# Sequence variation in a nanobody against a KTSC domain

The target was the KTSC domain-containing protein from Bacillota.

Target sequence: MSLTRITWEEFDTFEKIESPKGYDFRTHEGKYYTFGEFGVASVRRIFEINPSDFNEYLLGRRTASEIDFKAETNRWPPTEEEKKASEKRFIEESPTSLSDLPETRDLFTKEELEKLIPIAEQMWIDWRGKLPDDYVSPLK

Starting nanobody, with residues numbered sequentially along the chain: EVKLVESGGGLVQPGGSLRLSCAASGSYFRNYIMGWYRQTPGKQRDLVADISRGGLTFYGDSVKGRFTISRDNTKNTVYLQMNSLKPEDTAVYYCYGALRLPDEYWGQGTQVTVSS

Structure prediction before any mutation:
Amino acid sequence: MSLTRITWEEFDTFEKIESPKGYDFRTHEGKYYTFGEFGVASVRRIFEINPSDFNEYLLGRRTASEIDFKAETNRWPPTEEEKKASEKRFIEESPTSLSDLPETRDLFTKEELEKLIPIAEQMWIDWRGKLPDDYVSPLK
Amino acid sequence: EVKLVESGGGLVQPGGSLRLSCAASGSYFRNYIMGWYRQTPGKQRDLVADISRGGLTFYGDSVKGRFTISRDNTKNTVYLQMNSLKPEDTAVYYCYGALRLPDEYWGQGTQVTVSS
Repeated sequence: MSLTRITWEEFDTFEKIESPKGYDFRTHEGKYYTFGEFGVASVRRIFEINPSDFNEYLLGRRTASEIDFKAETNRWPPTEEEKKASEKRFIEESPTSLSDLPETRDLFTKEELEKLIPIAEQMWIDWRGKLPDDYVSPLK
Repeated sequence: EVKLVESGGGLVQPGGSLRLSCAASGSYFRNYIMGWYRQTPGKQRDLVADISRGGLTFYGDSVKGRFTISRDNTKNTVYLQMNSLKPEDTAVYYCYGALRLPDEYWGQGTQVTVSS
């Protein structure tokens, strides 16, 4: 799944495959193609789509957006569960946001917060010698 | 990574006021603890004020009650309102940001001079 040597003139001649607005899937000689934009200048590039991946689109198991992402990056987009797990791990490694930003606490159980909030408090104390002036513990 | 640019420094008489601004560029401004240090020549940097992601504040003893830190996440900007300025407040004021303690990113500084 990668950039190709296909010219835009060639791409424009390939057979169109039905796709949502904003997407342009093509087929030619048993292969599948799309395009994406890269960089601050949004330069367009043509990508070959892995046929197994495109079959998932045709079967309705993957969206056009997911196909484009996979063709450009050679990875499927992270699921919402994977995104939350990554955020949770980041906070566990540096938990100071749990002490001062309530919405971060939603990723954790009460038992986890009881362990992590004191760590966050100690990190503030290590850094500044004391907790913030208007601090109120979330655990009270 | 964040890039920080301070502004608003200058010359002011004792008892006067200034407002410093620090514009941040880069992603994730709302996730940074932000603040201000100051430094006079030949001395260590003093913490002036911190503001956490959620708005909790810390002030150095010498400025508490006179200075107010605030942030505007829609403009990616932190402010320091300095009132009742004294000659000992003369310093270069540096904005900083911290995403992951204890690592800090620093601006270039802005000069504040309090003199009659």

All structures and binding effects described here were computed, not measured.

## 1. I33T, S52N and Y59V

The starting design served as the first reference. In CDR1, I to T at position 33 altered a residue lying against W124 and W127 on a target helix. In CDR2, S to N at position 52 altered a residue that contacted W124 and both contacted and hydrogen-bonded to D100, and Y to V at position 59 altered one whose backbone hydrogen-bonded to D133. The triple variant was a poorer predicted binder, and the reference stood. The model settled on no reliable placement, so the new contacts are unknown. T is more polar than I, which may have suited the tryptophans less, but the three effects cannot be separated.

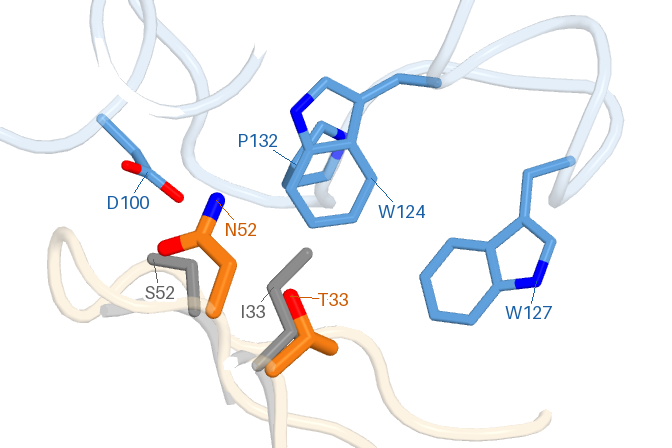
Close-up of S52N and I33T, with the variant laid onto the reference's pose, showing old side chains in gray, new ones in orange and target residues D100, W124, W127 and P132 in blue. Throughout, dashed lines are the polar contacts of just the one model drawn; the text follows the consensus of the predictions, so the two can differ.

## 2. I33L and S52Y

The same reference next received I to L at position 33, again facing the target's W124 and W127, and S to Y at position 52, beside D100 and W124. This variant, too, was a poorer predicted binder, and neither substitution was kept. Its binding arrangement could not be modelled dependably. Y is much larger than S, so crowding at position 52 is a plausible cause, though the change at position 33 may have contributed.

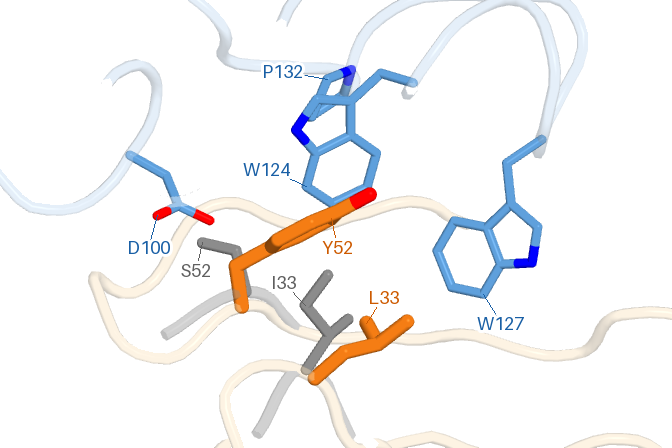
Close-up of S52Y and I33L, with the variant laid onto the reference's pose, alongside target residues D100, W124, W127 and P132.

## 3. R53I and R100G

Two arginines were replaced. R53 in CDR2 formed a salt bridge with the target's D100, hydrogen-bonded to T96 and contacted S97 and L101. R100 in CDR3 formed a salt bridge with E93 and lay against F90. The substitutions were R to I at position 53 and R to G at position 100. The variant was about as good a predicted binder as the reference, which was retained. I53 kept only the contact with L101, and G100 merely grazed F90 and S94. Meanwhile, the binder's Y32 gained hydrogen bonds to D100 and the backbone of T96, which may have offset the lost charge pairs.

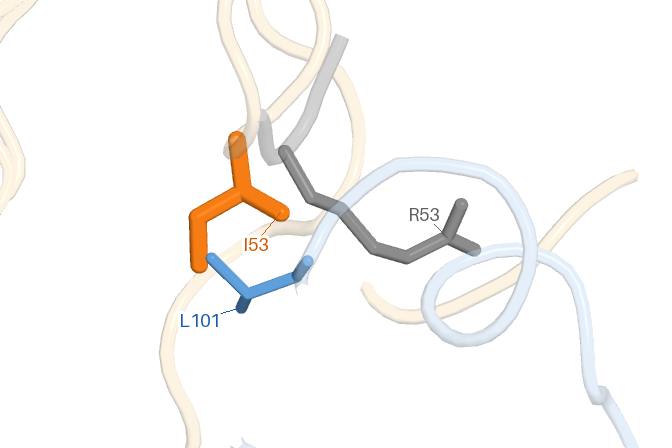
Close-up of R53I, with the old binder laid onto the new pose, alongside target residue L101.

## 4. F58I and P102F

F58 in CDR2 rested against R128 and K130 of the target, while P102 in CDR3 made only slight contact with W127. The substitutions were F to I at position 58 and P to F at position 102. Together they gave a better predicted binder, and both were carried into the new reference. I58 now touched W124, R128 and P132, F102 lay against D126 and W127, and the backbone of G54 paired with that of D100. Added hydrophobic contact with the two tryptophans is a likely reason, but the pair does not show which substitution mattered more.

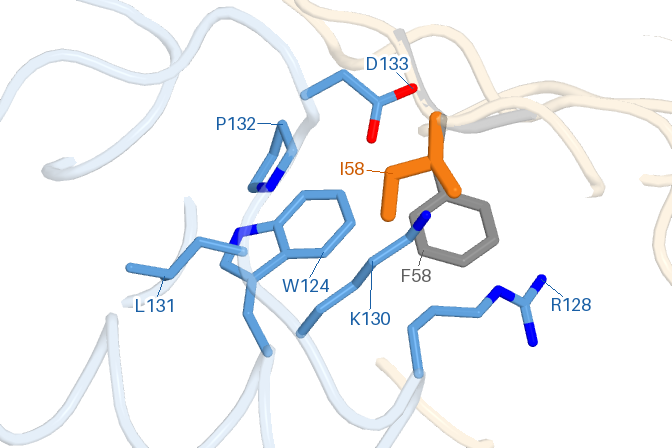
Close-up of F58I alongside target residues W124, R128, K130, L131, P132 and D133.

## 5. T57I and F102Y

T57 in CDR2 joined the target through its backbone, pairing with the backbone of D133 and hydrogen-bonding to D134. It was changed from T to I, while position 102, where F contacted D126 and W127, went from F to Y. The result was a poorer predicted binder, and the reference did not change. I57 kept the pairing with D133 but lost the bond to D134, and Y102 touched W127 alone. L56 also lost contact with D134, whereas D50 gained contact with R128. These mixed shifts do not clearly explain the outcome.

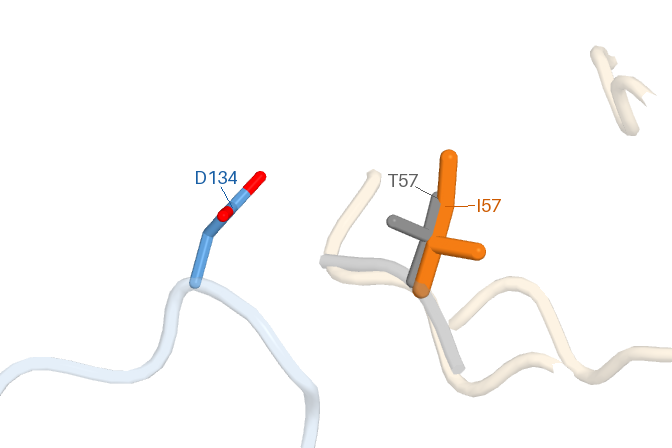
Close-up of T57I alongside target residue D134.

## 6. S52T and L101V

S52 lay against the target's D100 and W124, and L101 in CDR3 against T96, M123 and W127. The substitutions were S to T at position 52 and L to V at position 101. As a predicted binder the variant was poorer, so S52 and L101 remained in the reference. T52 gained a hydrogen bond to D100 and contact with P132, but V101 no longer reached M123. Contacts from L56 and T57 to D134 also disappeared. The shorter V may have covered the helix less fully, an inference that the paired change leaves untested.

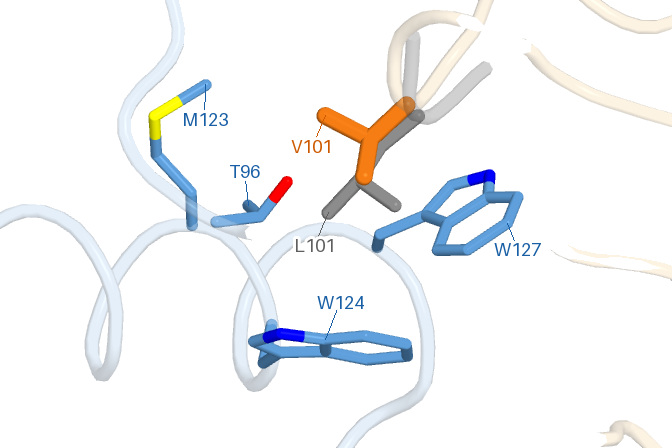
Close-up of L101V alongside target residues T96, M123, W124 and W127.

## 7. T57L and L101V

L to V at position 101 recurred, this time with T to L at position 57, the residue whose backbone bonded to D133 and D134. The variant was roughly equal to the reference as a predicted binder and did not replace it. L57 kept both backbone links, and V101 kept its contacts with T96, M123 and W127. Elsewhere, the backbone pairing between G54 and D100 was lost, while R100 gained contact with S94. Retention of the main contacts around both positions fits the near-unchanged prediction.

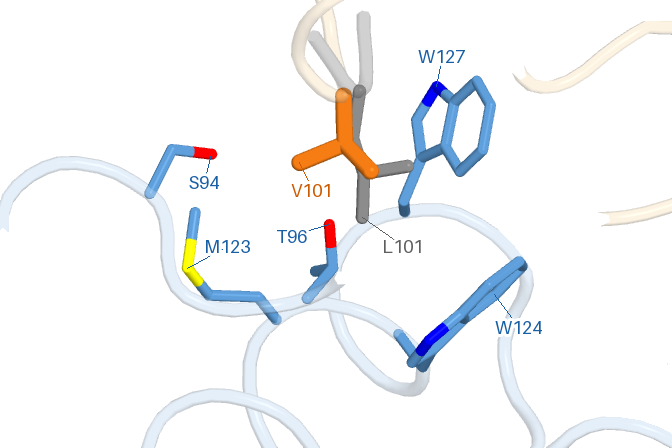
Close-up of L101V alongside target residues S94, T96, M123, W124 and W127.

## 8. L56M and I58M

Two hydrophobic CDR2 residues were changed to M. L56 had contacted the target's D100, P132, D134 and Y135, and I58 had contacted W124, R128 and P132. The double variant was a poorer predicted binder, leaving the reference as it was. No trustworthy arrangement emerged from the model. M is hydrophobic but more flexible than L or I, so it may have held these contacts less firmly. The two positions cannot be judged apart.

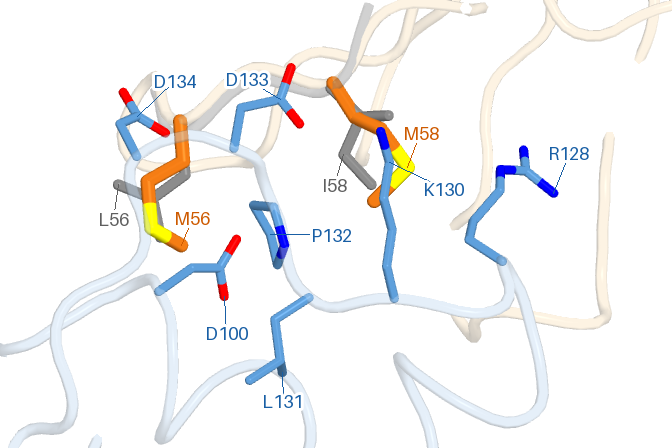
Close-up of L56M and I58M alongside target residues D100, R128, K130, L131, P132, D133 and D134.

## 9. S52H and I58D

Here S to H at position 52, beside the target's D100 and W124, accompanied I to D at position 58, beside W124, R128 and P132. The variant was a far poorer predicted binder, and the reference was kept. The modelled placement was too uncertain to read contacts from. Replacing a hydrophobic side chain with a charged one next to W124 and P132 was probably costly, even with R128 nearby, but the larger H52 may have added to the loss.

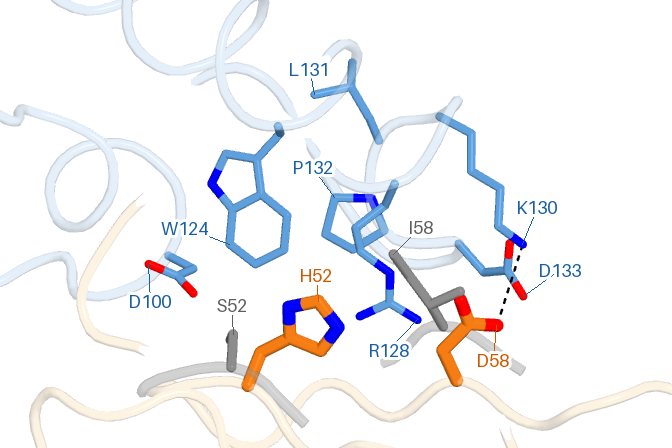
Close-up of I58D and S52H alongside target residues D100, W124, R128, K130, L131, P132 and D133.

## 10. G54I and L101F

G54, in CDR2, paired backbone to backbone with the target's D100. It was changed from G to I, and L101, which contacted T96, M123 and W127, was changed to F. This made a far poorer predicted binder, and neither substitution was adopted. The new contacts could not be resolved. Both replacements were bulkier, and at position 54 a large side chain appeared where there had been none, so crowding is a reasonable inference without assigning it to either site.

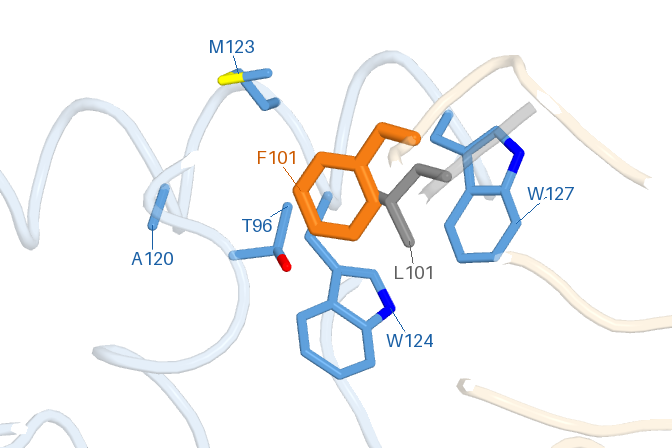
Close-up of L101F alongside target residues T96, A120, M123, W124 and W127.

## 11. G54S and T57I

G to S at position 54, again at the backbone pairing with D100, was joined by T to I at position 57, where the backbone bonded to D133 and D134. The variant was a far poorer predicted binder, and the reference remained in place. Once more, the model gave no dependable interface. Even the small S adds a side chain that G lacks, which may have disturbed the close approach to D100. The contribution of I57 remains unresolved.

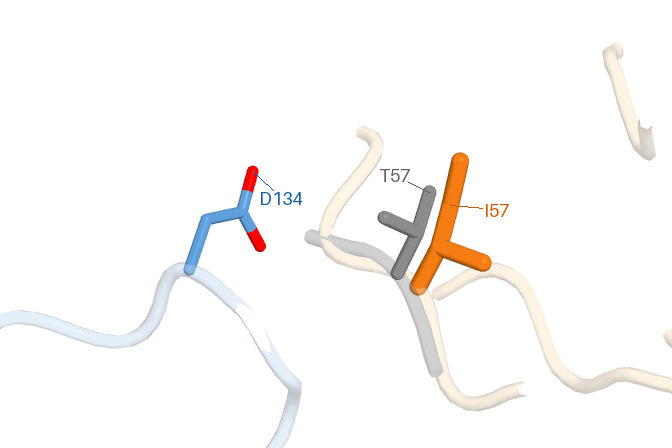
Close-up of T57I alongside target residue D134.

## 12. S52T, L101I and F102P

Three substitutions were combined: S to T at position 52, beside D100 and W124; L to I at position 101, against T96, M123 and W127; and F to P at position 102, which had contacted D126 and W127. The variant was a better predicted binder, and all three entered the new reference, restoring the original P102. T52 added contact with P132, I101 kept the same target contacts as L, and P102 only brushed W127. R53 gained contact with D100, but the backbone bonds from T57 to D134 and from Y59 to D133 were lost. The extra reach of T52 may have helped, though the mixed contacts do not settle the cause.

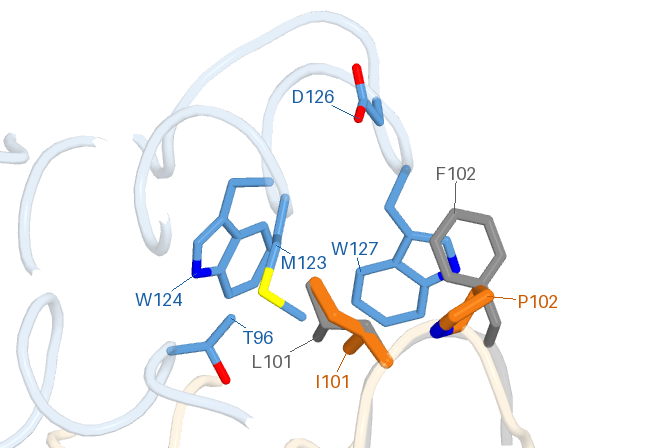
Close-up of L101I and F102P alongside target residues T96, M123, W124, D126 and W127.

## 13. R53L and I101V

In the updated reference, R53 formed a salt bridge with D100, hydrogen-bonded to T96 and contacted S97, D100 and L101. R to L at position 53 was paired with I to V at position 101, where I touched T96, M123 and W127. The variant was a poorer predicted binder, and the reference was unchanged. L53 kept contact with L101 and gained a backbone hydrogen bond to D100, while V101 lost M123. Losing the charge pair with D100 may have contributed, but R53I had lost it too without a clear penalty, so this explanation is incomplete.

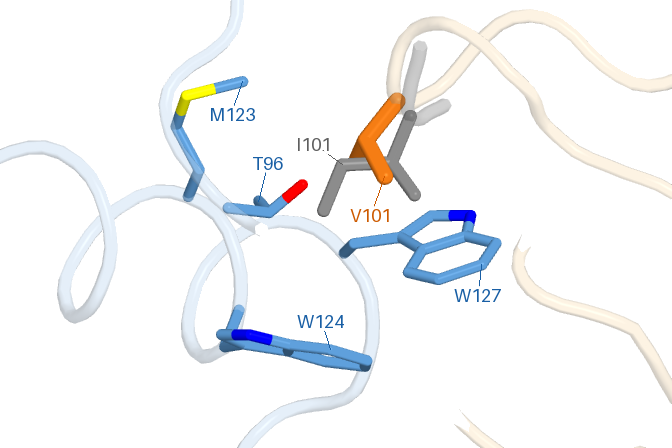
Close-up of I101V alongside target residues T96, M123, W124 and W127.

## 14. F29R and I101V

F29 in CDR1 had no steady contact with the target. It was changed from F to R, together with I to V at position 101, which faced T96, M123 and W127. The pair gave a better predicted binder, and both substitutions joined the reference. R29 formed a salt bridge with E87 and lay against F90. V101 kept all three contacts and added a backbone hydrogen bond to S94, while Y32 bonded to the backbone of T96. T52 lost contact with D100 and P132. The attraction between R29 and E87 is a likely benefit, but R29 was not tested alone.

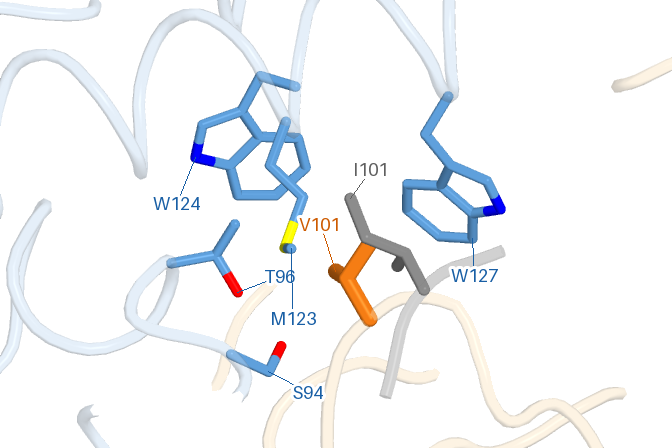
Close-up of I101V alongside target residues S94, T96, M123, W124 and W127.

## 15. I58K and Y59N

I to K at position 58 replaced a residue touching the target's W124, R128 and P132, and Y to N at position 59 replaced one whose backbone hydrogen-bonded to D133. The variant was a far poorer predicted binder, and the reference stayed the same. K58 touched only R128, whose positive charge it shares, and N59 had no steady contact. I33 lost W124, and Y37 lost its hydrogen bond to R128. Repulsion between K58 and R128 probably contributed, although the two substitutions were not separated.

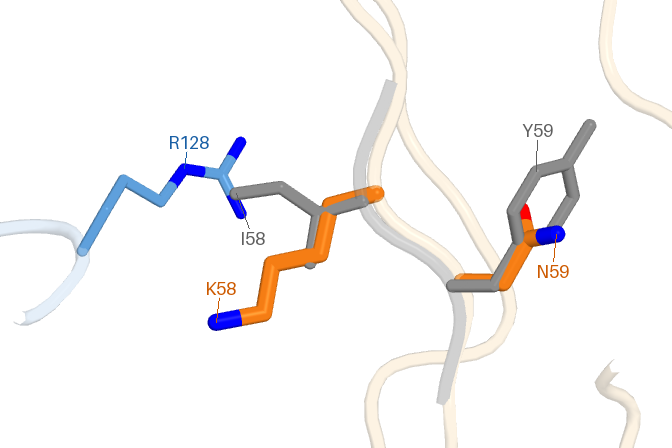
Close-up of I58K and Y59N, with the old binder laid onto the new pose, alongside target residue R128.

## 16. Y32I, T52I and R100T

Y32 hydrogen-bonded to D100 and the backbone of T96, and also touched S97, L101 and W124. T52 hydrogen-bonded to D100 and contacted W124. R100 formed a salt bridge with E93, bonded to the backbone of F90 and touched S94. The substitutions were Y to I at position 32, T to I at position 52 and R to T at position 100. The variant was a far poorer predicted binder, and the reference was retained. Its interface could not be modelled reliably. Neither I can form side-chain hydrogen bonds, and T carries no charge to pair with E93, so lost polar contacts are a plausible joint cause.

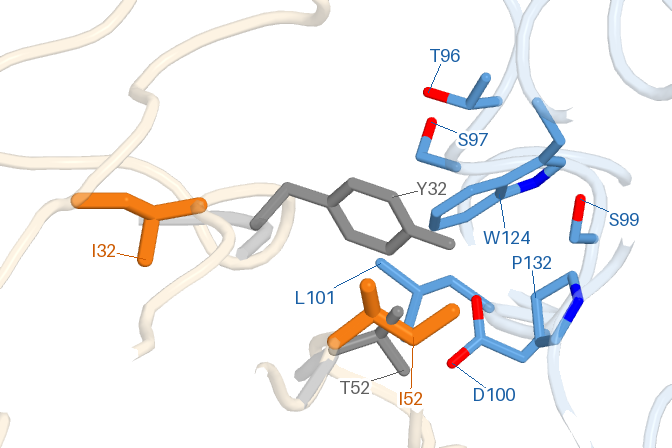
Close-up of Y32I and T52I, with the variant laid onto the reference's pose, alongside target residues T96, S97, S99, D100, L101 and W124 and P132.

## The best design and what the target favors

The best design was the F29R and I101V variant, a far better predicted binder than the starting design. It differed from the start by F29R, S52T, F58I and L101V.

Final sequence: EVKLVESGGGLVQPGGSLRLSCAASGSYRRNYIMGWYRQTPGKQRDLVADITRGGLTIYGDSVKGRFTISRDNTKNTVYLQMNSLKPEDTAVYYCYGALRVPDEYWGQGTQVTVSS

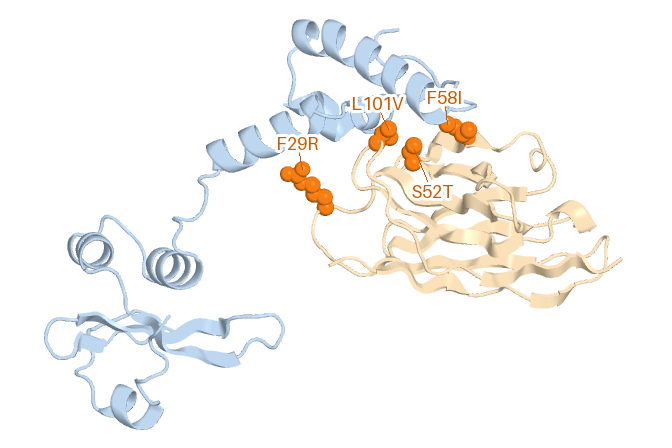
The whole final complex, with the target in pale blue, the binder in pale orange and the side chains that differ from the start as orange spheres.

The predictions favor a hydrophobic core against the target's W124 and W127. I33, I58 and V101 supplied it, with Y96 beside W127. At position 101, L, I and V all appeared in competitive designs, and V did better when it kept contact with M123. F there is best avoided, though it was tried only with G54I. Position 58 favored I; designs with D or K there fell far behind, always alongside another change.

Around this core, the predictions favor matched charges and hydrogen bonds. D50 and E104 paired with R128, R29 with E87, and R100 with E93. Y32 bonded to D100 and T96. D50, Y96 and E104 were never varied, so their importance is inferred from contacts alone. R100 was not strictly required, since a variant with G there held level.

Close to D100, small residues look safest. G54 is best left without a side chain, and position 52 accepted S or T, while every variant with N, Y, H or I there was poorer. T57 and Y59 mainly offered backbone bonds to D133, and L56 contacted D100, P132 and Y135. Because nearly every lesson comes from combined substitutions, each is best treated as a predicted preference to test singly.